The target is the addiction module toxin RelE from the Parcubacteria group.

Target sequence: MNMLNVVYYVRSADGISPIKEDLEKIKKDSIKAKIKAAIAHVAERNGRASYVISKNIRGFHFSEIRIKFPRNLYRVLYFIWRDRKLILLHMFVKQEGEETPVKELSAAEKRYADFISHANSY

Starting nanobody, numbered sequentially along the chain: QVQLQESGGGLVQPGGSLRLSCTASESFLGVFSVGWYRQISGKERELVARISIYFDDTDYSDSVKGRFTITRDNTKNTVYLQMNSLKRGDTAVYYCNARQWVGPEVSEIWGQGTQVTVSS

Computed backbone of the complex, before any changes:
Amino acid sequence: MNMLNVVYYVRSADGISPIKEDLEKIKKDSIKAKIKAAIAHVAERNGRASYVISKNIRGFHFSEIRIKFPRNLYRVLYFIWRDRKLILLHMFVKQEGEETPVKELSAAEKRYADFISHANSY
Amino acid sequence: QVQLQESGGGLVQPGGSLRLSCTASESFLGVFSVGWYRQISGKERELVARISIYFDDTDYSDSVKGRFTITRDNTKNTVYLQMNSLKRGDTAVYYCNARQWVGPEVSEIWGQGTQVTVSS
């Protein structure tokens, strides 16, 4: 298999993955399927999907996958660990045209730091 | 479970063309990509071409770029491989592959394969 291994971030304190729970809470199967397909696509392209789908975030250790719907934009924040794993950190939704809230970037940065603190358990 | 059936293989002269079809037993619902692989006798199975179901983005091995084209027709649950300018080195069993999520993991589904023989 020639794709990156997709891995959910888990909290060091309790082993719970907040992004996995957020994905599981999505009620509409078509939305969940498209989000998961975008994640798989980025993993299949070894993290080098087109800039329309995936984009580096200036000033941060992670990138974003963009999943567009008619009125909403889902963003999945991720990074590549040791060229083998695509680590999913955080997901949020914003309306088209809105800037990314600072709180969402801060949440992902906190999770990145937590991942680094226990990276060997991955 | 989705089942895949390949068709369109056969014997062709160098420089000729073939079109392979991969038909799913039901819609590609839940499948996020479909690919063609080939196994040349005595070698490992290798990627030929892959198409994203949700994004229609395509990927080709260097050995087939410019000669082969992968396409899909959602109304027929079918993915095609148009093979032009065939060479003796393209002789192989061609397999259709579909990828889908099963829980947190990627699962692969394979067809039975179709023989393509390029003979001068």

Every structure and binding outcome described here comes from computation, not experiment.

In round 1, introducing Tyr54Val/Glu108Arg into the binder decreases its predicted affinity. Val54 in CDR2 still meets target Lys34 and Ala37, and neither residue at 108 in CDR3 makes a steady contact. The binder's Ser33 and Trp101 lose hydrogen bonds, but neither change can be singled out. The starting design remains the reference.

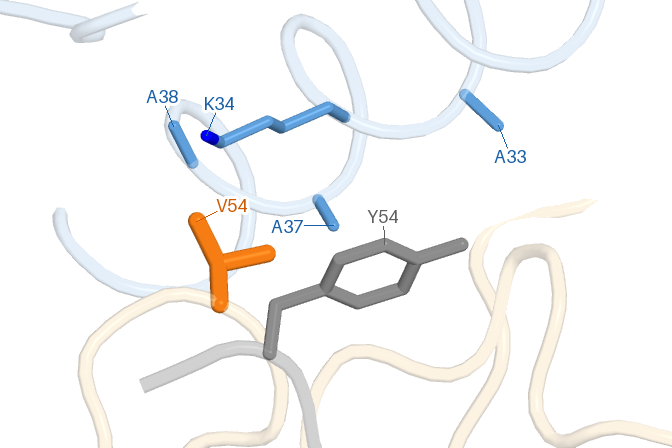
Tyr54Val near target Lys34 and Ala37, with the old side chain gray, the new one orange and target residues blue. Throughout, dashed lines are the polar contacts of just the one model drawn; the text goes by what most predictions agree on, which may be fewer bonds.

In round 2, Phe55Leu/Pro104Trp has much higher predicted affinity than the reference and replaces it. Pro104 in CDR3 has no steady partner, whereas Trp104 lies against target Tyr8, Lys20, Leu23 and Glu24 and forms a backbone hydrogen bond to Tyr8. Leu55 keeps target His41 but gives up Ala37, Ala38 and Ile53. The newly covered surface and the backbone NH, which proline lacks, plausibly outweigh that loss.

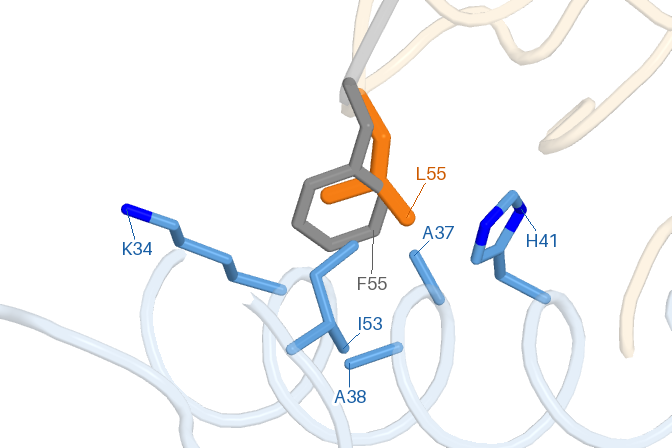
Phe55Leu beside target Ala37, Ala38, His41 and Ile53.

In round 3, the prediction for Arg99Phe/Trp101Gln is a large loss. In the reference's CDR3, Arg99 forms a salt bridge with target Glu44, and Trp101 covers target Val6, Lys36 and Ala40. The variant cannot be placed reliably on the target, perhaps because a charge pair and a broad nonpolar contact disappear together.

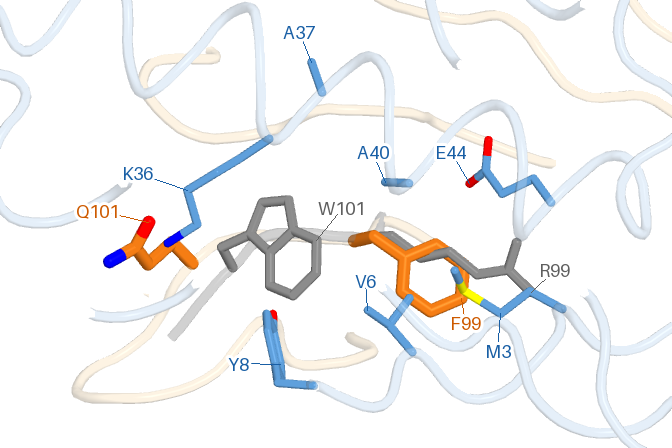
Arg99Phe/Trp101Gln laid onto the earlier pose, near target Val6, Lys36, Ala40 and Glu44.

In round 4, Phe32Leu/Arg99Asn is expected to associate far less readily than the reference. Phe32 in CDR1 spans target Ala37, Ala40 and Glu44, while Leu32 meets Lys36 and Ala37. Asn99 offers target Glu44 only a neutral hydrogen bond in place of the salt bridge. Either change could loosen the hold around this glutamate.

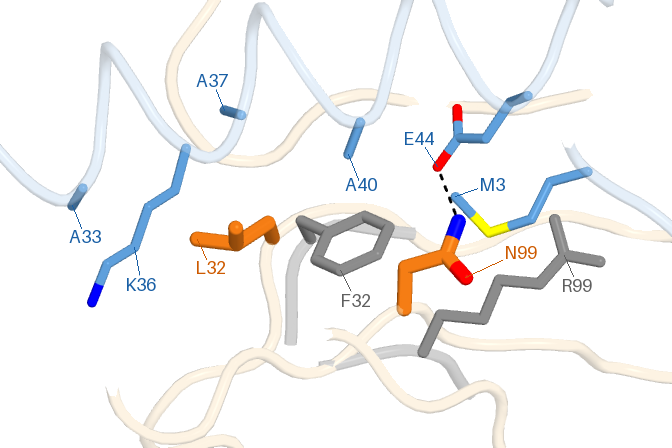
Phe32Leu/Arg99Asn with target Lys36, Ala37, Ala40 and Glu44.

In round 5, introducing Leu55Phe/Asp57Phe increases predicted affinity, and the variant becomes the reference. The restored Phe55 rests on target Lys34, Ala37, Ala38 and Ile53. Phe57 gives up the aspartate's salt bridge to target Arg45, keeps His41 and adds Ile53. Together, the two CDR2 rings appear to suit this largely nonpolar patch better than leucine and a charge pair.

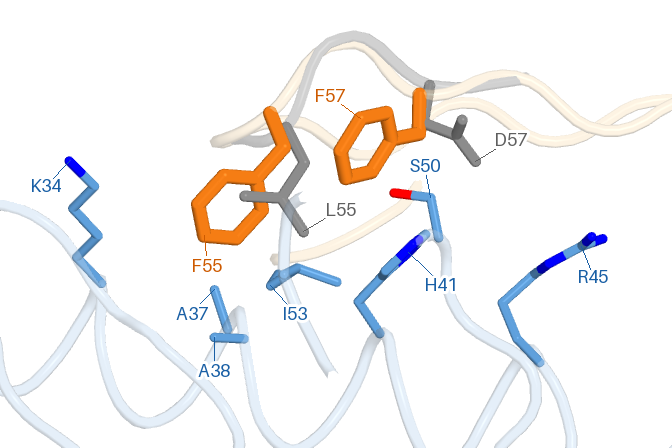
Leu55Phe/Asp57Phe around target Ala38, His41, Arg45 and Ile53.

In round 6, Phe55Ala/Arg99Phe has lower predicted affinity than the reference. The binder shifts, and Ala55 touches only target His41, leaving the patch that the ring covers. Phe99 retains target Met3 but cannot pair with Glu44, and the binder's Arg50 also loses its salt bridge to that residue.

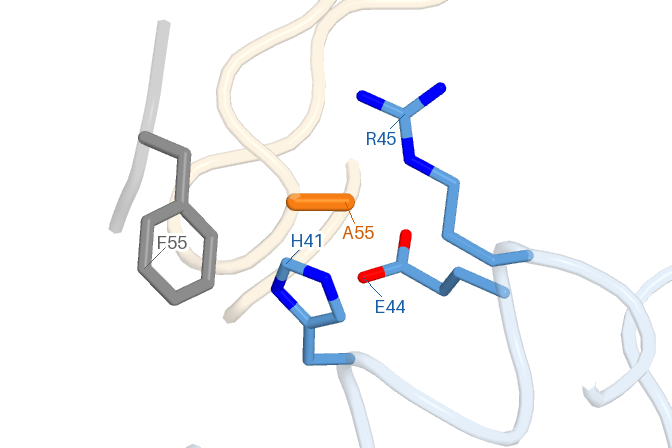
Phe55Ala near target His41, Glu44 and Arg45, with the old binder laid onto the new pose.

In round 7, the computed result for Phe55Ile/Arg99Tyr is a large loss. The binder again moves. Ile55 reaches only target His41, and Tyr99 lies against target Met1 and Met3 with no bond to Glu44. Nonpolar contact with the methionines seems a poor exchange for the charge, although the change at 55 may also contribute.

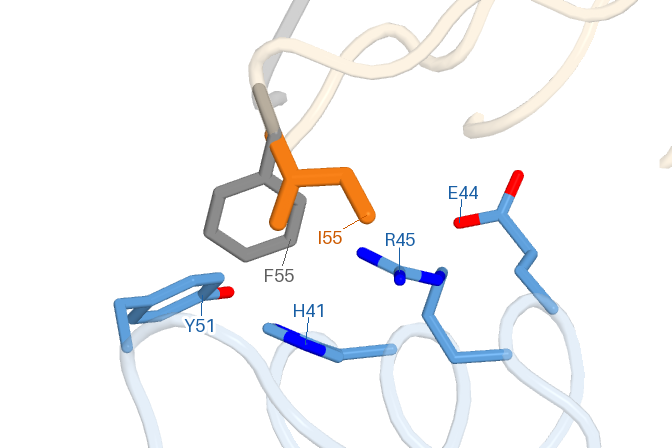
Phe55Ile near target His41, Glu44 and Tyr51, with the old binder laid onto the new pose.

In round 8, Phe32Trp/Gln100Val is expected to associate more readily than the reference and is carried forward. Trp32 keeps the phenylalanine's contacts with target Ala37, Ala40 and Glu44 and extends to Met1, Met3 and His41. It also hydrogen-bonds to Glu44, which a phenyl ring cannot do, while the binder's Ser33 and Arg50 release that residue. Position 100 in CDR3 has no steady contact before or after, so the indole is the likelier contributor, though it is not tested alone.

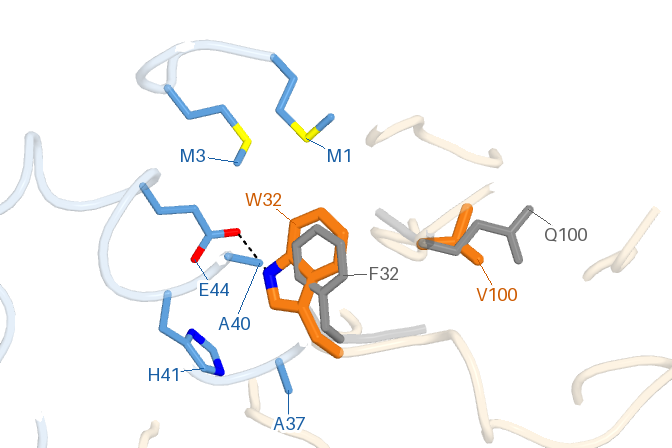
Phe32Trp/Gln100Val with target Met1, Met3, Ala40, His41 and Glu44.

In round 9, introducing Trp32Tyr/Phe57Tyr sharply decreases predicted affinity. In a shifted pose, Tyr32 retains only target Ala40 and Glu44, and Tyr57 leaves target His41 and Ile53 for Arg45. Aromatic character alone is apparently insufficient, possibly because a hydroxyl is hard to accommodate at one of these sites.

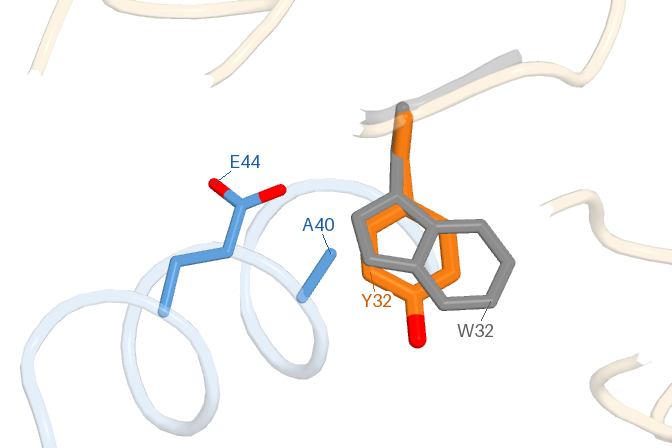
Trp32Tyr near target Ala40 and Glu44, with the old binder laid onto the new pose.

In round 10, Ser33Asp/Ser107Leu has much lower predicted affinity than the reference. Ser33 in CDR1 grazes target His41 and Glu44, Ser107 in CDR3 grazes target Met1, and neither replacement holds a contact. The binder's Trp32 loses its hydrogen bond to target Glu44. Repulsion between that glutamate and the new aspartate is a plausible cause, but the leucine cannot be excluded.

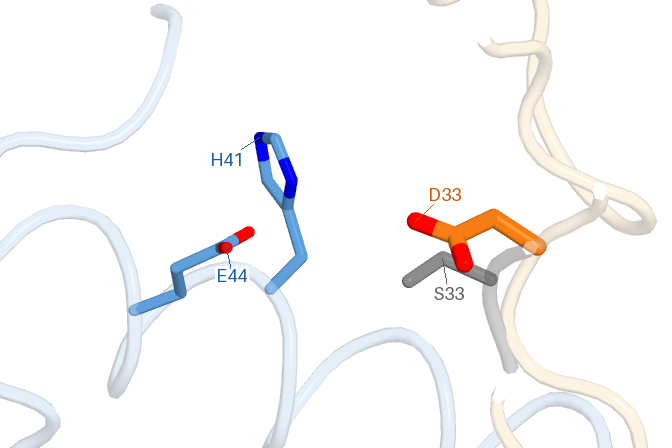
Ser33Asp beside target His41 and Glu44.

In round 11, the prediction for Leu29Pro/Arg99Tyr is a large loss. Leu29 in CDR1 leans on target Asp29 and Ala33, whereas Pro29 has no steady partner and may distort the loop. Tyr99 meets target Met3 but forfeits the Glu44 salt bridge. The binder moves, drawing Trp32 away from target Met1, Ala37 and His41.

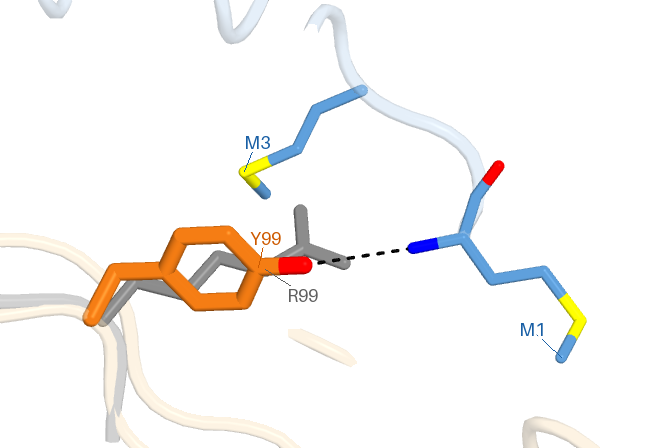
Arg99Tyr near target Met1 and Met3, with the old binder laid onto the new pose.

In round 12, Trp32Phe/Val106Glu is expected to associate far less readily than the reference. The pose changes, leaving Phe32 with only target Ala40. Val106 in CDR3 sits against target Met1 and Met3, while Glu106 meets Val6 instead. A carboxylate is probably ill suited to these nonpolar neighbors.

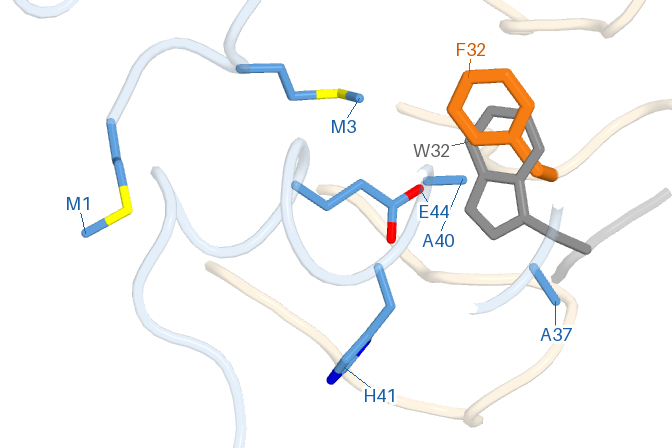
Trp32Phe with target Met1, Met3, Ala40 and Glu44.

In round 13, introducing Phe57Trp/Arg99Lys leaves predicted affinity essentially unchanged, and the reference is kept. Trp57 contacts target His41 and Ile53, just as phenylalanine does. Lys99 keeps target Met1 but not the salt bridge to Glu44, which the binder's Arg50 takes over. Positive charge near this glutamate may matter more than which residue forms the pair.

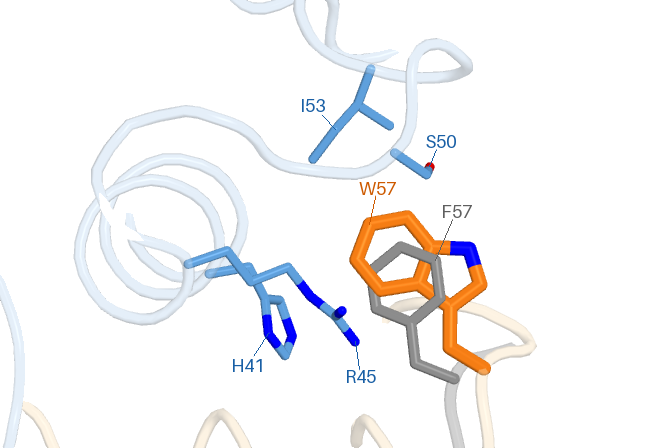
Phe57Trp beside target His41, Arg45 and Ile53.

In round 14, Trp32Phe/Tyr54His has predicted affinity similar to that of the reference, which stays. Phe32 holds target Met3, Ala37, Ala40 and Glu44, and the binder's Ser33 supplies the hydrogen bond to Glu44 in place of the indole. His54 keeps target Ala37 but loses Ala33 and Lys34. This tolerance of Phe32 points toward Glu106 as the main liability in round 12, and cautions against crediting Trp32 alone for round 8.

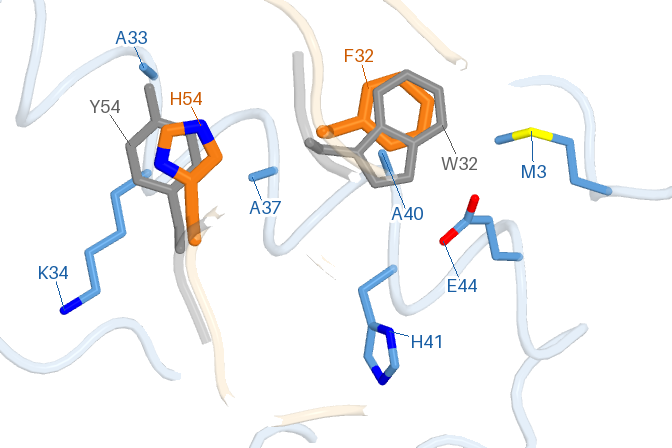
Trp32Phe/Tyr54His near target Ala33, Lys34, Ala37 and Glu44.

In round 15, the computed result for Trp32Phe/Trp104Pro is a large loss. Phe32 makes the same contacts as in round 14. Pro104 only brushes target Val6, abandoning Tyr8, Lys20, Leu23 and Glu24 along with the backbone hydrogen bond. Since Phe32 is tolerated in that round, removing Trp104 is the probable cause, in agreement with round 2.

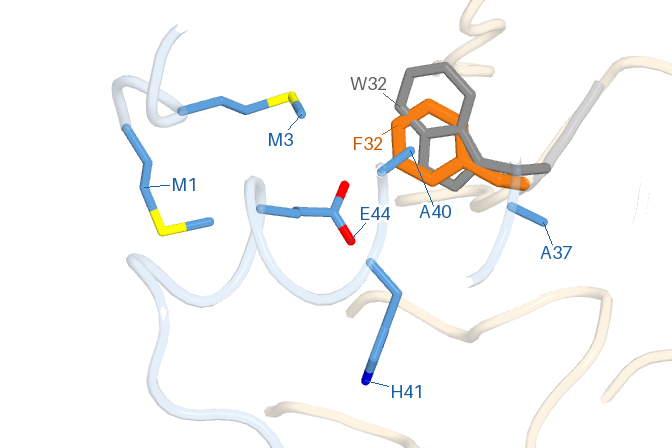
Trp32Phe with target Met3, Ala37, Ala40 and Glu44.

In round 16, Ser52Gly/Tyr54Asp is expected to associate far less readily than the reference. Gly52 in CDR2 cannot make the serine's hydrogen bond to target His41. Asp54 merely skims target Ala37, where tyrosine covers Ala33, Lys34 and Ala37, and the binder shifts. Added flexibility and a charge facing the target's alanines could both contribute.

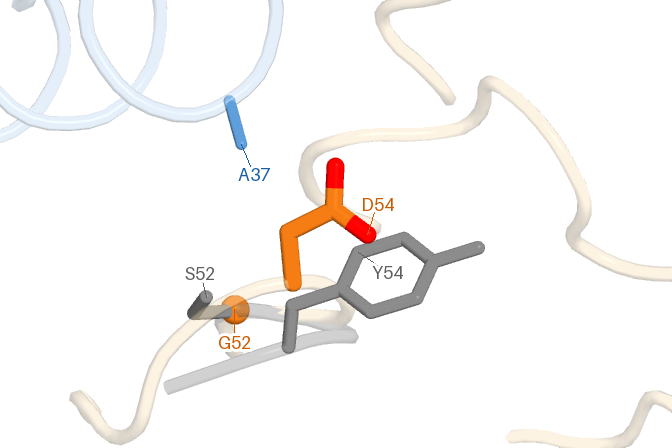
Ser52Gly/Tyr54Asp near target Ala37, with the old binder laid onto the new pose.

In round 17, introducing Leu29Phe/Ser52Phe greatly decreases predicted affinity. Phe29 keeps target Ala33 but loses Asp29, and Phe52 trades the hydrogen bond to target His41 for contact with Glu44. The binder is displaced, and its Trp32 leaves target Met1, Met3 and Ala37, suggesting that at least one new ring is too bulky.

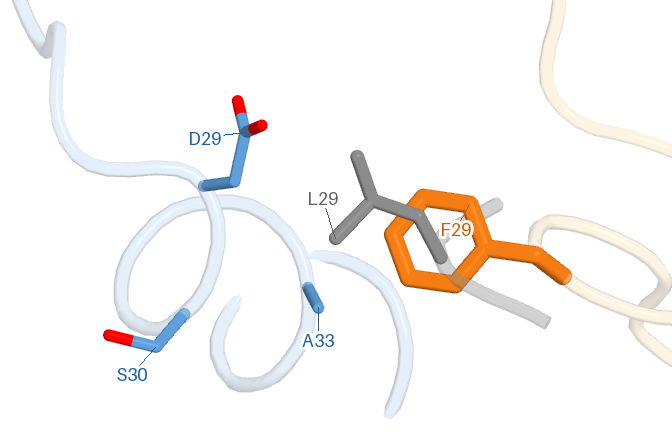
Leu29Phe beside target Asp29, Ser30 and Ala33.

In round 18, Leu29His/Phe57Leu has much lower predicted affinity than the reference. His29 finds no steady partner where leucine meets target Asp29 and Ala33. Leu57 only grazes target His41 and Arg45 and no longer reaches Ile53. The pose shifts, perhaps because supports in CDR1 and CDR2 weaken together.

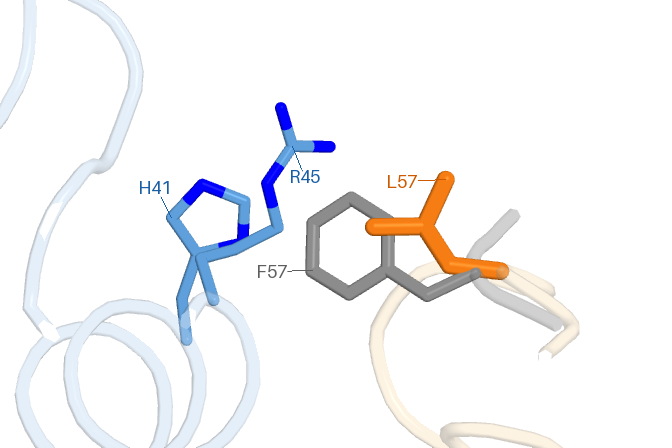
Phe57Leu near target His41 and Arg45, with the old binder laid onto the new pose.

The best design overall is the reference from round 8, which carries Phe32Trp/Asp57Phe/Gln100Val/Pro104Trp, with Phe55 restored. Its interface is modelled with confidence, and it is predicted to bind far better than the starting nanobody.

Final sequence: QVQLQESGGGLVQPGGSLRLSCTASESFLGVWSVGWYRQISGKERELVARISIYFDFTDYSDSVKGRFTITRDNTKNTVYLQMNSLKRGDTAVYYCNARVWVGWEVSEIWGQGTQVTVSS

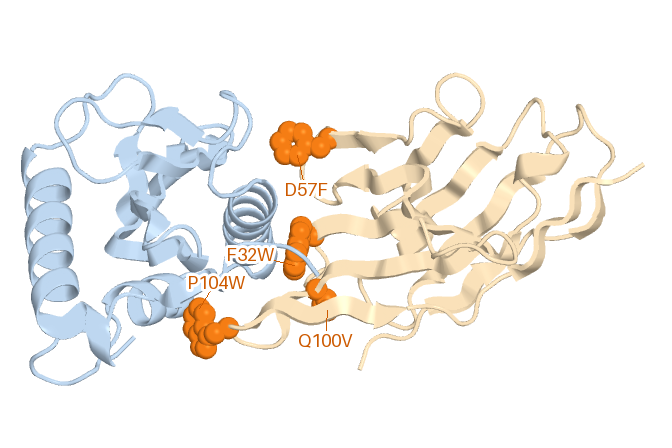
The final complex, with the target pale blue, the binder pale orange and side chains that differ from the start as orange spheres.

The predictions favor a binder that lays aromatic rings along the target helix bearing Ala37, Ala40 and His41 and reaches the surfaces on either side. The clearest support is for tryptophan at binder position 104, against target Tyr8, Lys20, Leu23 and Glu24. The helix is covered by tryptophan or phenylalanine at 32, Trp101, and tyrosine or histidine at 54, while Phe55 and phenylalanine or tryptophan at 57 extend to target Ile53. Arginine, or possibly lysine, is preferred at 99 near target Glu44. Small serines at 33 and 52, the latter bonding to target His41, and the nonpolar Leu29 and Val106 appear worth keeping.

The predictions disfavor proline at 104, neutral residues at 99, acidic residues at 33, 54 or 106, glycine or a bulky ring at 52, and tyrosine or leucine at 32 or 57. Because every round pairs two changes, these single-position preferences remain inferences.